# Side-chain replacements in a nanobody against a Chloroflexota adenylyltransferase and sulfurtransferase

Target, from the adenylyltransferase and sulfurtransferase of a Chloroflexota bacterium: MDVNVYIPTPFIKFTNGHSNVIVNEKNIQDALEFLINRHKQLKELIFDIDGQIPHHINIYLNNTEISSLNGTKTLLNDGDQIAIIPALIGG

Starting nanobody (VHH), numbered sequentially along the chain: QVQLVESGGGLVQAGGSLTLSCVASGRTSSINAMGWFRQAPGKEREFVAAIRWSDGSTNYADSVKGRFTISRDDAKNTVYLQMNSLKPEETAVYYCAAGTILLLSRFVGLYDYWGQGTQVTVSS

Predicted structure:
Amino acid sequence: MDVNVYIPTPFIKFTNGHSNVIVNEKNIQDALEFLINRHKQLKELIFDIDGQIPHHINIYLNNTEISSLNGTKTLLNDGDQIAIIPALIGG
Amino acid sequence: QVQLVESGGGLVQAGGSLTLSCVASGRTSSINAMGWFRQAPGKEREFVAAIRWSDGSTNYADSVKGRFTISRDDAKNTVYLQMNSLKPEETAVYYCAAGTILLLSRFVGLYDYWGQGTQVTVSS
């Protein structure tokens, strides 16, 4: 099962210049942890100290924000697209 | 800087029990999660168990649920792994890990500090 993770331009320096990373995990939380395991500089960008996704980071599954789904427990299927999108803060 | 030192490894018969300990020292106030991984010869390091320091909540690999128990002693900055009903395939070097974020992850990259490992050998 292959799922694509889109890496936003501000973060591609931490994924060796790659804007897309293939993961093989069953849910959003595991996919994000796998991504960080492979690219450790993303850890503090994607998770805060409480292990939560910071408010200025939005995660989409197939163009739907995961907050409208089952959050980080949302299940993944083959060919799914995850997007990590920094939100504009204060403006 | 945090240092982790494991102890309690050794040789045990299949079906037997061992308790591992890991003592943290240094800047231990930055630690929010601690856990255990193991690495058998020729294999990648795999998740065993982790515990959240603040509330004692735990995560276990499916292969050890019901047989292994992770616990903590706040006063001693120590985490323990009680291993019961050990199987020969659980022969490995066991590593203590600590992380600065409150995730009980099965992935090694989520942990910031590591011990040197303690050998556990389970004879059949």

All structures and binding outcomes here are computed predictions, not measurements.

Variant 1. Ile101→Leu alters a residue in the nanobody's CDR3 loop that rests against the target's Lys43 and Ile49. The variant is predicted to behave as a weaker binder than the starting design, which remains the reference. Leucine keeps the Lys43 contact but loses Ile49, suggesting that moving the side chain's branch point loosens the fit in this version of the loop.

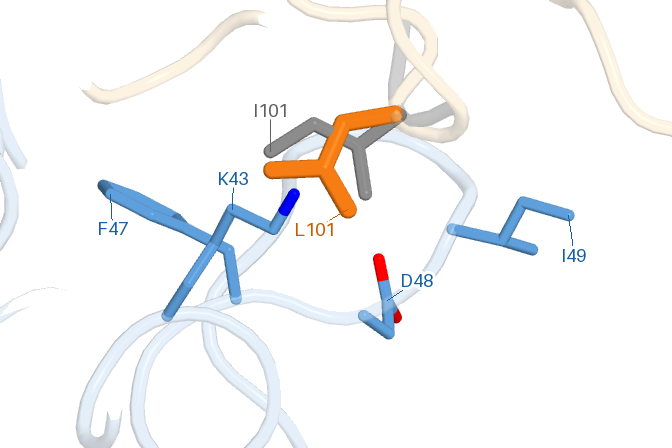
Ile101→Leu beside target Lys43 and Ile49, with the old side chain gray, the new one orange and target residues blue. Here and below, any dashes link polar atoms that lie close in one sampled model; only those that persist from model to model count as bonds in the text.

Variant 2. Phe107→Leu removes a CDR3 ring that lies against the helix bearing target Glu33, Phe34 and Asn37. Predicted recognition of the target is much poorer, and the reference stands. No reliable bound arrangement emerges, perhaps because leucine cannot cover the helix as a flat aromatic ring does.

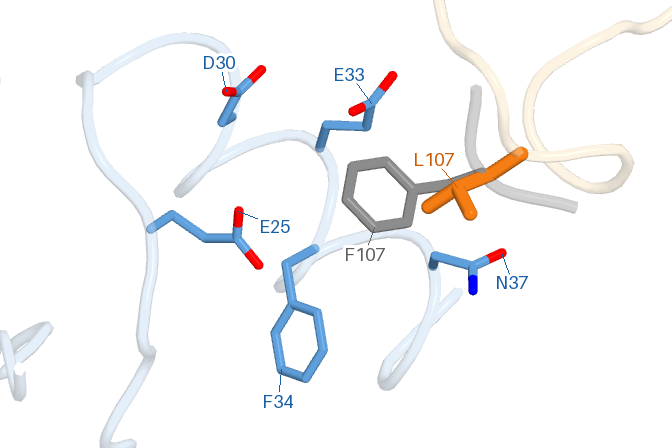
Phe107→Leu with target Glu33, Phe34 and Asn37.

Variant 3. Val108→Glu/Gly109→Lys/Leu110→Ala changes a stretch of CDR3 around target Asn37. Val108 grazes that residue, Gly109 makes a backbone hydrogen bond to it, and Leu110 touches it along with target Glu33, Ile36 and Lys43. Affinity is estimated to be far below that of the reference. The model finds no convincing complex; lost leucine packing or crowding at the glycine could each be responsible.

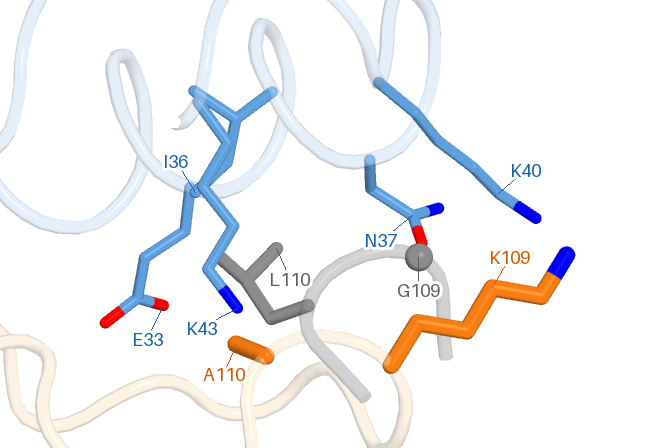
Leu110→Ala and Gly109→Lys with target Ile36, Asn37 and Lys43.

Variant 4. Ile101→Tyr/Phe107→Trp/Asp112→Asn alters the contact with target Lys43 and Ile49, the ring on the helix, and Asp112's salt bridge to target Lys43. The variant is modelled as a severely compromised binder and is dropped. Its placement is uncertain. Two enlarged side chains and a neutralized charge all offer possible explanations.

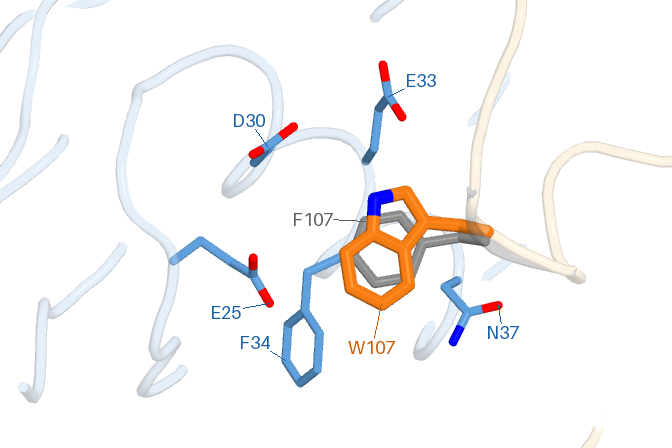
Phe107→Trp, overlaid on the reference pose, with target Glu33, Phe34 and Asn37.

Variant 5. Arg106→Met replaces the CDR3 residue that forms salt bridges with target Glu25 and Asp30. Computed recognition falls sharply, so arginine stays. The nanobody no longer docks convincingly. Methionine is long and flexible but uncharged, which probably leaves these acidic residues without a partner.

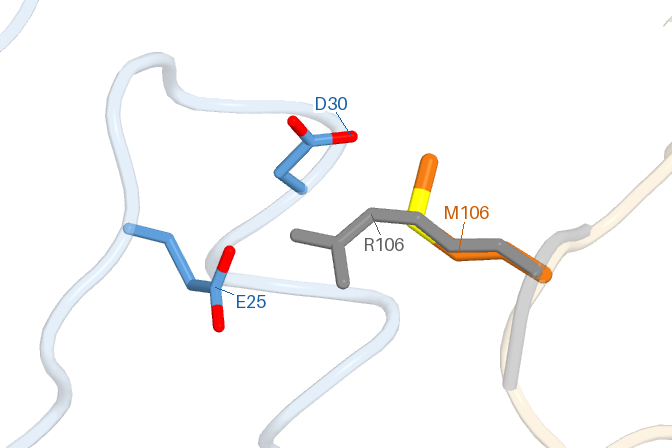
Arg106→Met, overlaid on the reference pose, with target Glu25 and Asp30.

Variant 6. Leu110→Lys puts a charge where leucine nestles among target Glu33, Ile36, Asn37 and Lys43. The estimated affinity is much lower than the reference's, and leucine is kept. No dependable pose is found. Although target Glu33 could offer an opposite charge, placing an amine beside nonpolar Ile36 and positive Lys43 likely costs more than it returns.

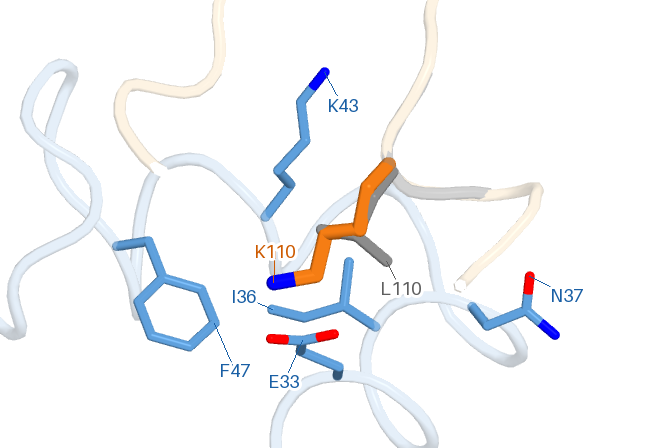
Leu110→Lys, overlaid on the reference pose, with target Glu33, Ile36, Asn37 and Lys43.

Variant 7. Asn32→Met/Ser105→Tyr/Gly109→Glu changes a CDR1 residue that brushes target Ile49 and two CDR3 residues that hydrogen-bond to target Glu33 and Asn37, respectively. The variant is expected to behave as a far weaker binder and is set aside. The complex is poorly defined. Serine and glycine may need to be small to approach the helix, though neither is changed alone.

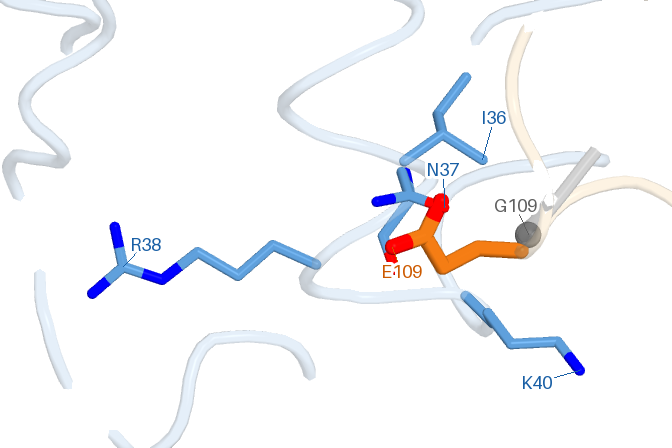
Gly109→Glu, overlaid on the reference pose, with target Ile36, Asn37 and Lys40.

Variant 8. Ile101→Tyr/Gly109→Asp/Leu110→Tyr puts rings at two positions touching target Lys43 and an acid at the glycine bonded to target Asn37. Recognition is predicted to be much poorer, leaving the reference unchanged. There is no trustworthy structure to inspect. The added bulk may hold the loop away from the target, but the blame cannot be assigned to one replacement.

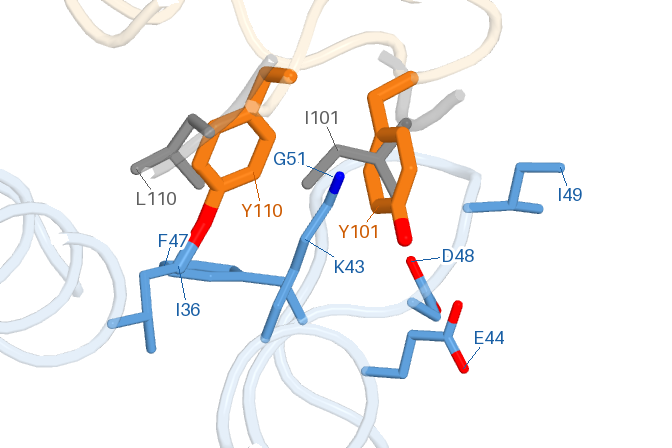
Ile101→Tyr and Leu110→Tyr with target Ile36, Lys43, Phe47 and Ile49.

Variant 9. Asn32→Met/Arg106→Lys/Phe107→Lys alters the light contact with target Ile49, the salt bridges to target Glu25 and Asp30, and the ring beside target Phe34. Estimated affinity lies far below the reference's, and the variant is discarded. It has no clear binding mode. Losing the ring may be enough, as variant 2 suggests, so whether lysine can stand in for Arg106 remains open.

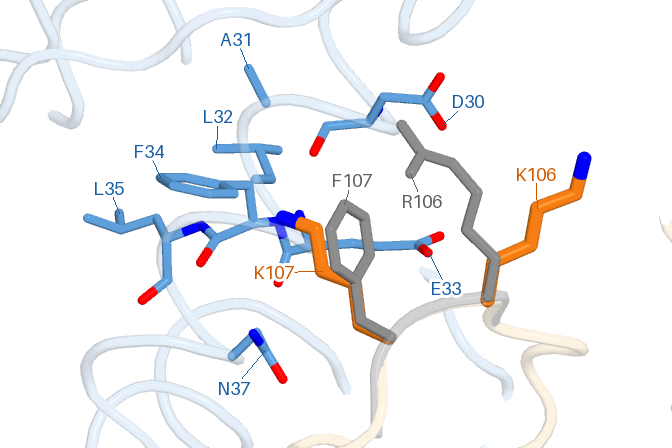
Phe107→Lys and Arg106→Lys, overlaid on the reference pose, with target Asp30, Glu33 and Phe34.

Variant 10. Thr100→Arg lengthens a CDR3 residue that only skims target Lys43 and Ile49. The variant is predicted to behave as an improved binder and becomes the reference. Arginine reaches target Glu44 and forms a salt bridge, which apparently outweighs having the like charge of Lys43 nearby. In this model, the nanobody's Ile101 touches target Phe47 instead of Ile49, and its Leu110 no longer rests on target Asn37.

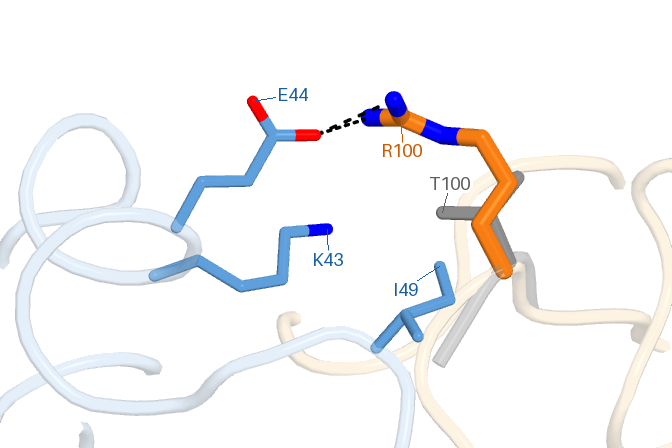
Thr100→Arg with target Lys43, Glu44 and Ile49.

Variant 11. Leu103→Ile/Phe107→Trp/Leu110→Phe reshapes the CDR3 residue lying on target Phe47 and Gly51 and enlarges two that meet the target helix around Glu33. Modelled recognition is far poorer than with the Arg100 reference, which is retained. No credible docking results. All three side chains remain hydrophobic, suggesting that shape matters for at least one of them.

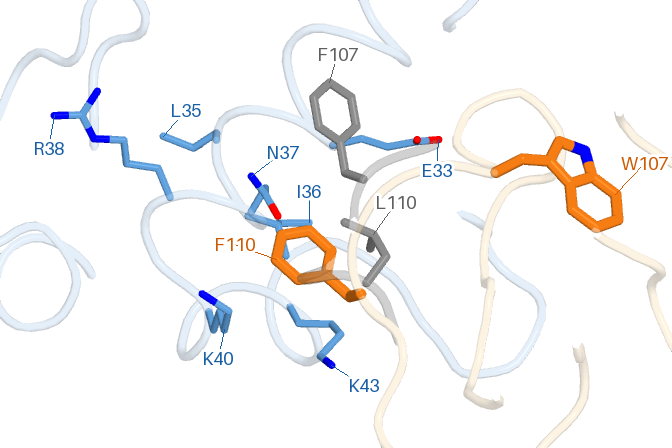
Leu110→Phe and Phe107→Trp, overlaid on the reference pose, with target Glu33, Ile36, Asn37 and Lys43.

Variant 12. Ile101→Leu returns, now beside Arg100, where the isoleucine contacts target Lys43 and Phe47. Affinity is estimated to be much lower than that of the reference, so isoleucine stays. This time the model cannot place the nanobody reliably. The penalty exceeds that in variant 1, hinting that the fit at position 101 depends on its neighbors.

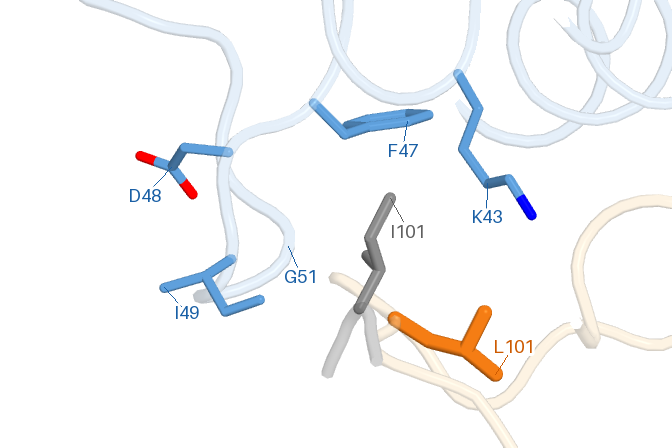
Ile101→Leu, overlaid on the reference pose, with target Lys43, Phe47 and Ile49.

Variant 13. Ile101→Met offers the same target residues, Lys43 and Phe47, an unbranched side chain. The variant is computed to be a greatly weakened binder and is not kept. Its pose is unresolved. Flexible methionine may brace this loop less well than isoleucine does.

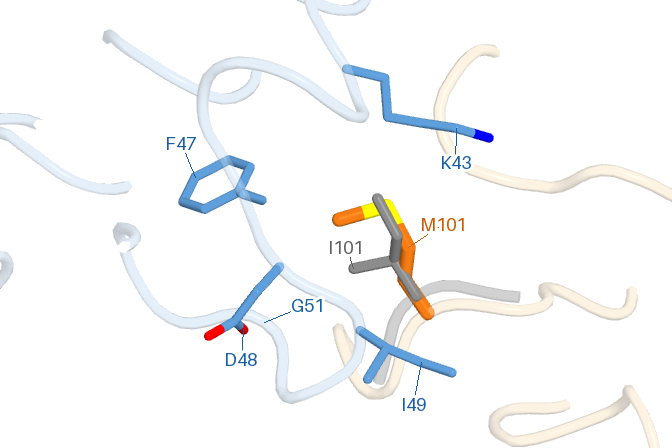
Ile101→Met with target Lys43, Phe47 and Ile49.

Variant 14. Ile101→Ala trims the side chain touching target Lys43 and Phe47 to a methyl group. Predicted recognition is much worse, and the reference holds. No well-defined complex forms in the model. Alanine is probably too short to reach the target's aromatic ring or the nonpolar stem of its lysine.

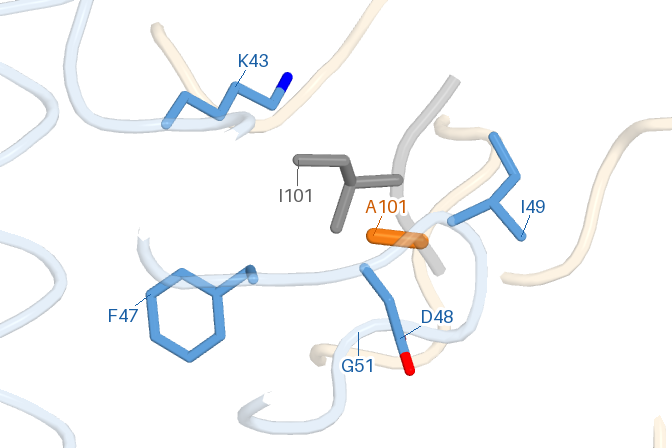
Ile101→Ala with target Lys43, Phe47 and Ile49.

Variant 15. Tyr111→Val shrinks a CDR3 residue that has only marginal contact with target Lys43. The affinity estimate is far below the reference's, so tyrosine remains. The bound arrangement becomes uncertain, which so small a contact does not explain. The tyrosine may instead support the loop's own shape.

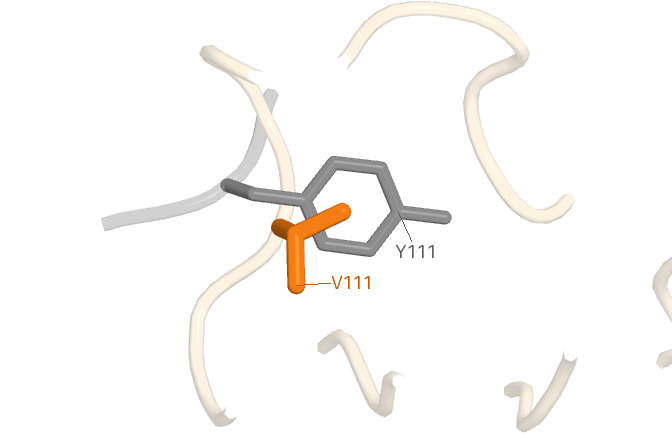
Tyr111→Val, with no target residue near enough to be drawn.

Variant 16. Asp112→Trp exchanges the acid paired with target Lys43 for a large, neutral ring system. The variant is predicted to behave as a badly compromised binder and is rejected. It yields no reliable pose. Tryptophan cannot form the salt bridge, and its bulk may add to the cost.

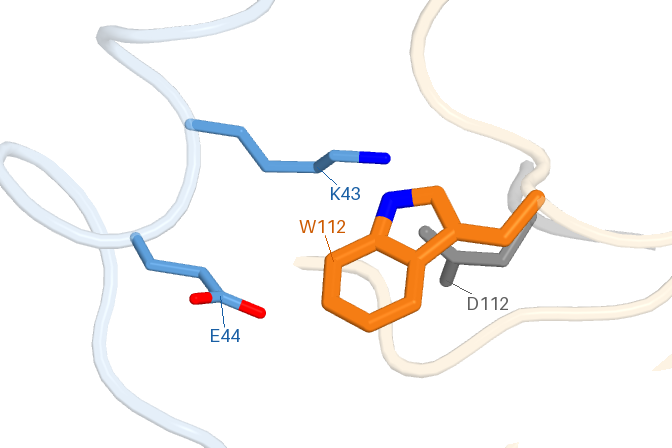
Asp112→Trp, overlaid on the reference pose, with target Lys43 and Glu44.

Variant 17. Arg100→Ser/Ile101→Leu/Phe107→Pro changes the partner of target Glu44, the contact with target Lys43 and Phe47, and the ring on the helix. Recognition is expected to be far poorer, and none of these is carried forward. The model settles on no convincing complex. A salt bridge and a ring are lost together, and proline may also distort the loop.

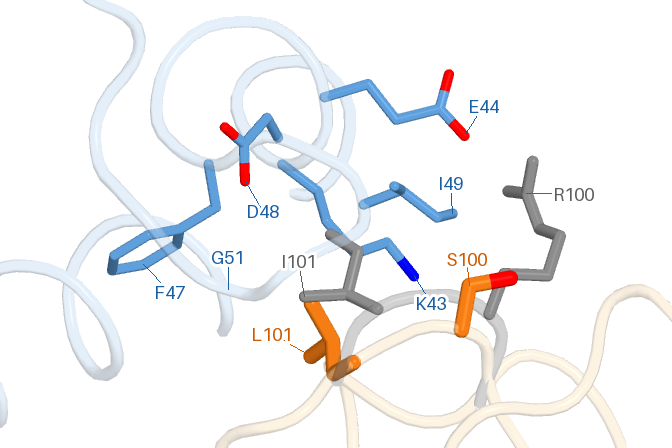
Ile101→Leu and Arg100→Ser, overlaid on the reference pose, with target Lys43, Glu44 and Phe47.

Variant 18. Arg100→Ser/Phe107→Tyr/Tyr111→Gly removes the charge facing target Glu44, adds a hydroxyl to the ring beside target Phe34, and strips the side chain that grazes target Lys43. Estimated affinity is much lower than that of the reference, which stays. Docking is again uncertain. Given variants 10 and 15, the changes at 100 and 111 could account for this without tyrosine at 107 being at fault.

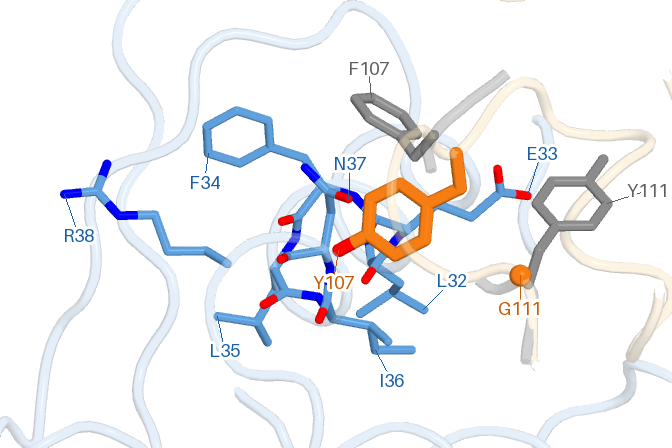
Phe107→Tyr and Tyr111→Gly, overlaid on the reference pose, with target Glu33, Phe34 and Asn37.

Variant 19. Ile101→Leu/Leu102→Ser/Leu104→Ile changes three closely spaced CDR3 residues. Ile101 touches target Lys43 and Phe47, Leu102 makes a backbone-to-backbone hydrogen bond with target Ile49 and rests on Asp50, and Leu104 has no consistent target contact. The variant is predicted to behave as a greatly improved binder and becomes the reference. Leu101 now meets target Lys43 and Ile49, Ser102 preserves both of its predecessor's interactions, and Ile104 still makes no lasting contact. The nanobody's Leu110 also regains target Asn37. These modest shifts do not explain so large a gain. Since Ile101→Leu alone is unfavorable, one or both accompanying replacements presumably help, perhaps by reseating the loop or by putting polar serine beside the target's acidic Asp50.

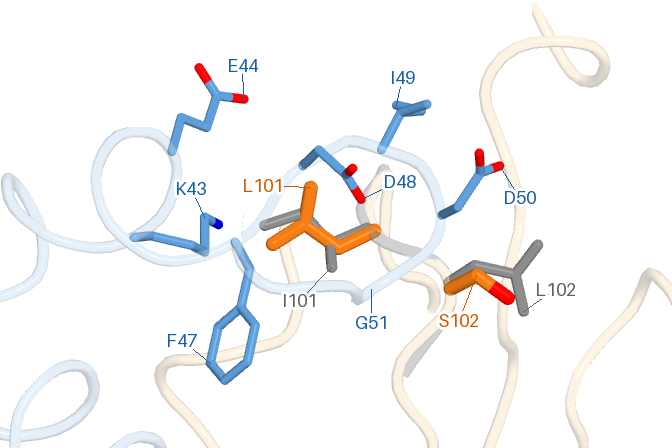
Ile101→Leu and Leu102→Ser with target Lys43, Phe47, Ile49 and Asp50.

The best design overall is variant 19, which carries Thr100→Arg/Ile101→Leu/Leu102→Ser/Leu104→Ile. Its modelled interface is well defined, and it is predicted to bind far better than the starting nanobody.

Final sequence: QVQLVESGGGLVQAGGSLTLSCVASGRTSSINAMGWFRQAPGKEREFVAAIRWSDGSTNYADSVKGRFTISRDDAKNTVYLQMNSLKPEETAVYYCAAGRLSLISRFVGLYDYWGQGTQVTVSS

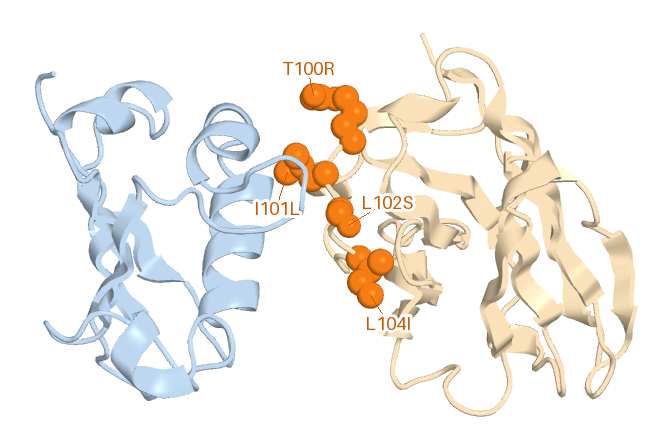
The whole final complex, with the target pale blue, the nanobody pale orange and side chains that differ from the start as orange spheres.

Against this target, the predictions favor a CDR3 with closely fitted hydrophobic side chains. Phe107 covers the helix at target Glu33, Phe34 and Asn37, Leu110 sits by target Ile36 and Lys43, and Leu103 lies on target Phe47 and Gly51. Position 101 suits a branched aliphatic residue, with leucine favored only in the company of Ser102 and Ile104.

They also favor complementary charges around this packing: Arg100 for target Glu44, Arg106 for target Glu25 (and Asp30 in the starting design), and Asp112 for target Lys43. Small residues supply hydrogen bonds, Ser105 to target Glu33 and the backbones of Gly109 and Ser102 to target Asn37 and Ile49, respectively, although none of these positions is tested alone.

The predictions argue against giving up the charge at 106 or 112, the ring at 107 or the tyrosine at 111, against lysine at 110, and against methionine or alanine at 101. Larger rings at the packing positions appear only in unfavorable combinations, so they call for caution without being individually ruled out.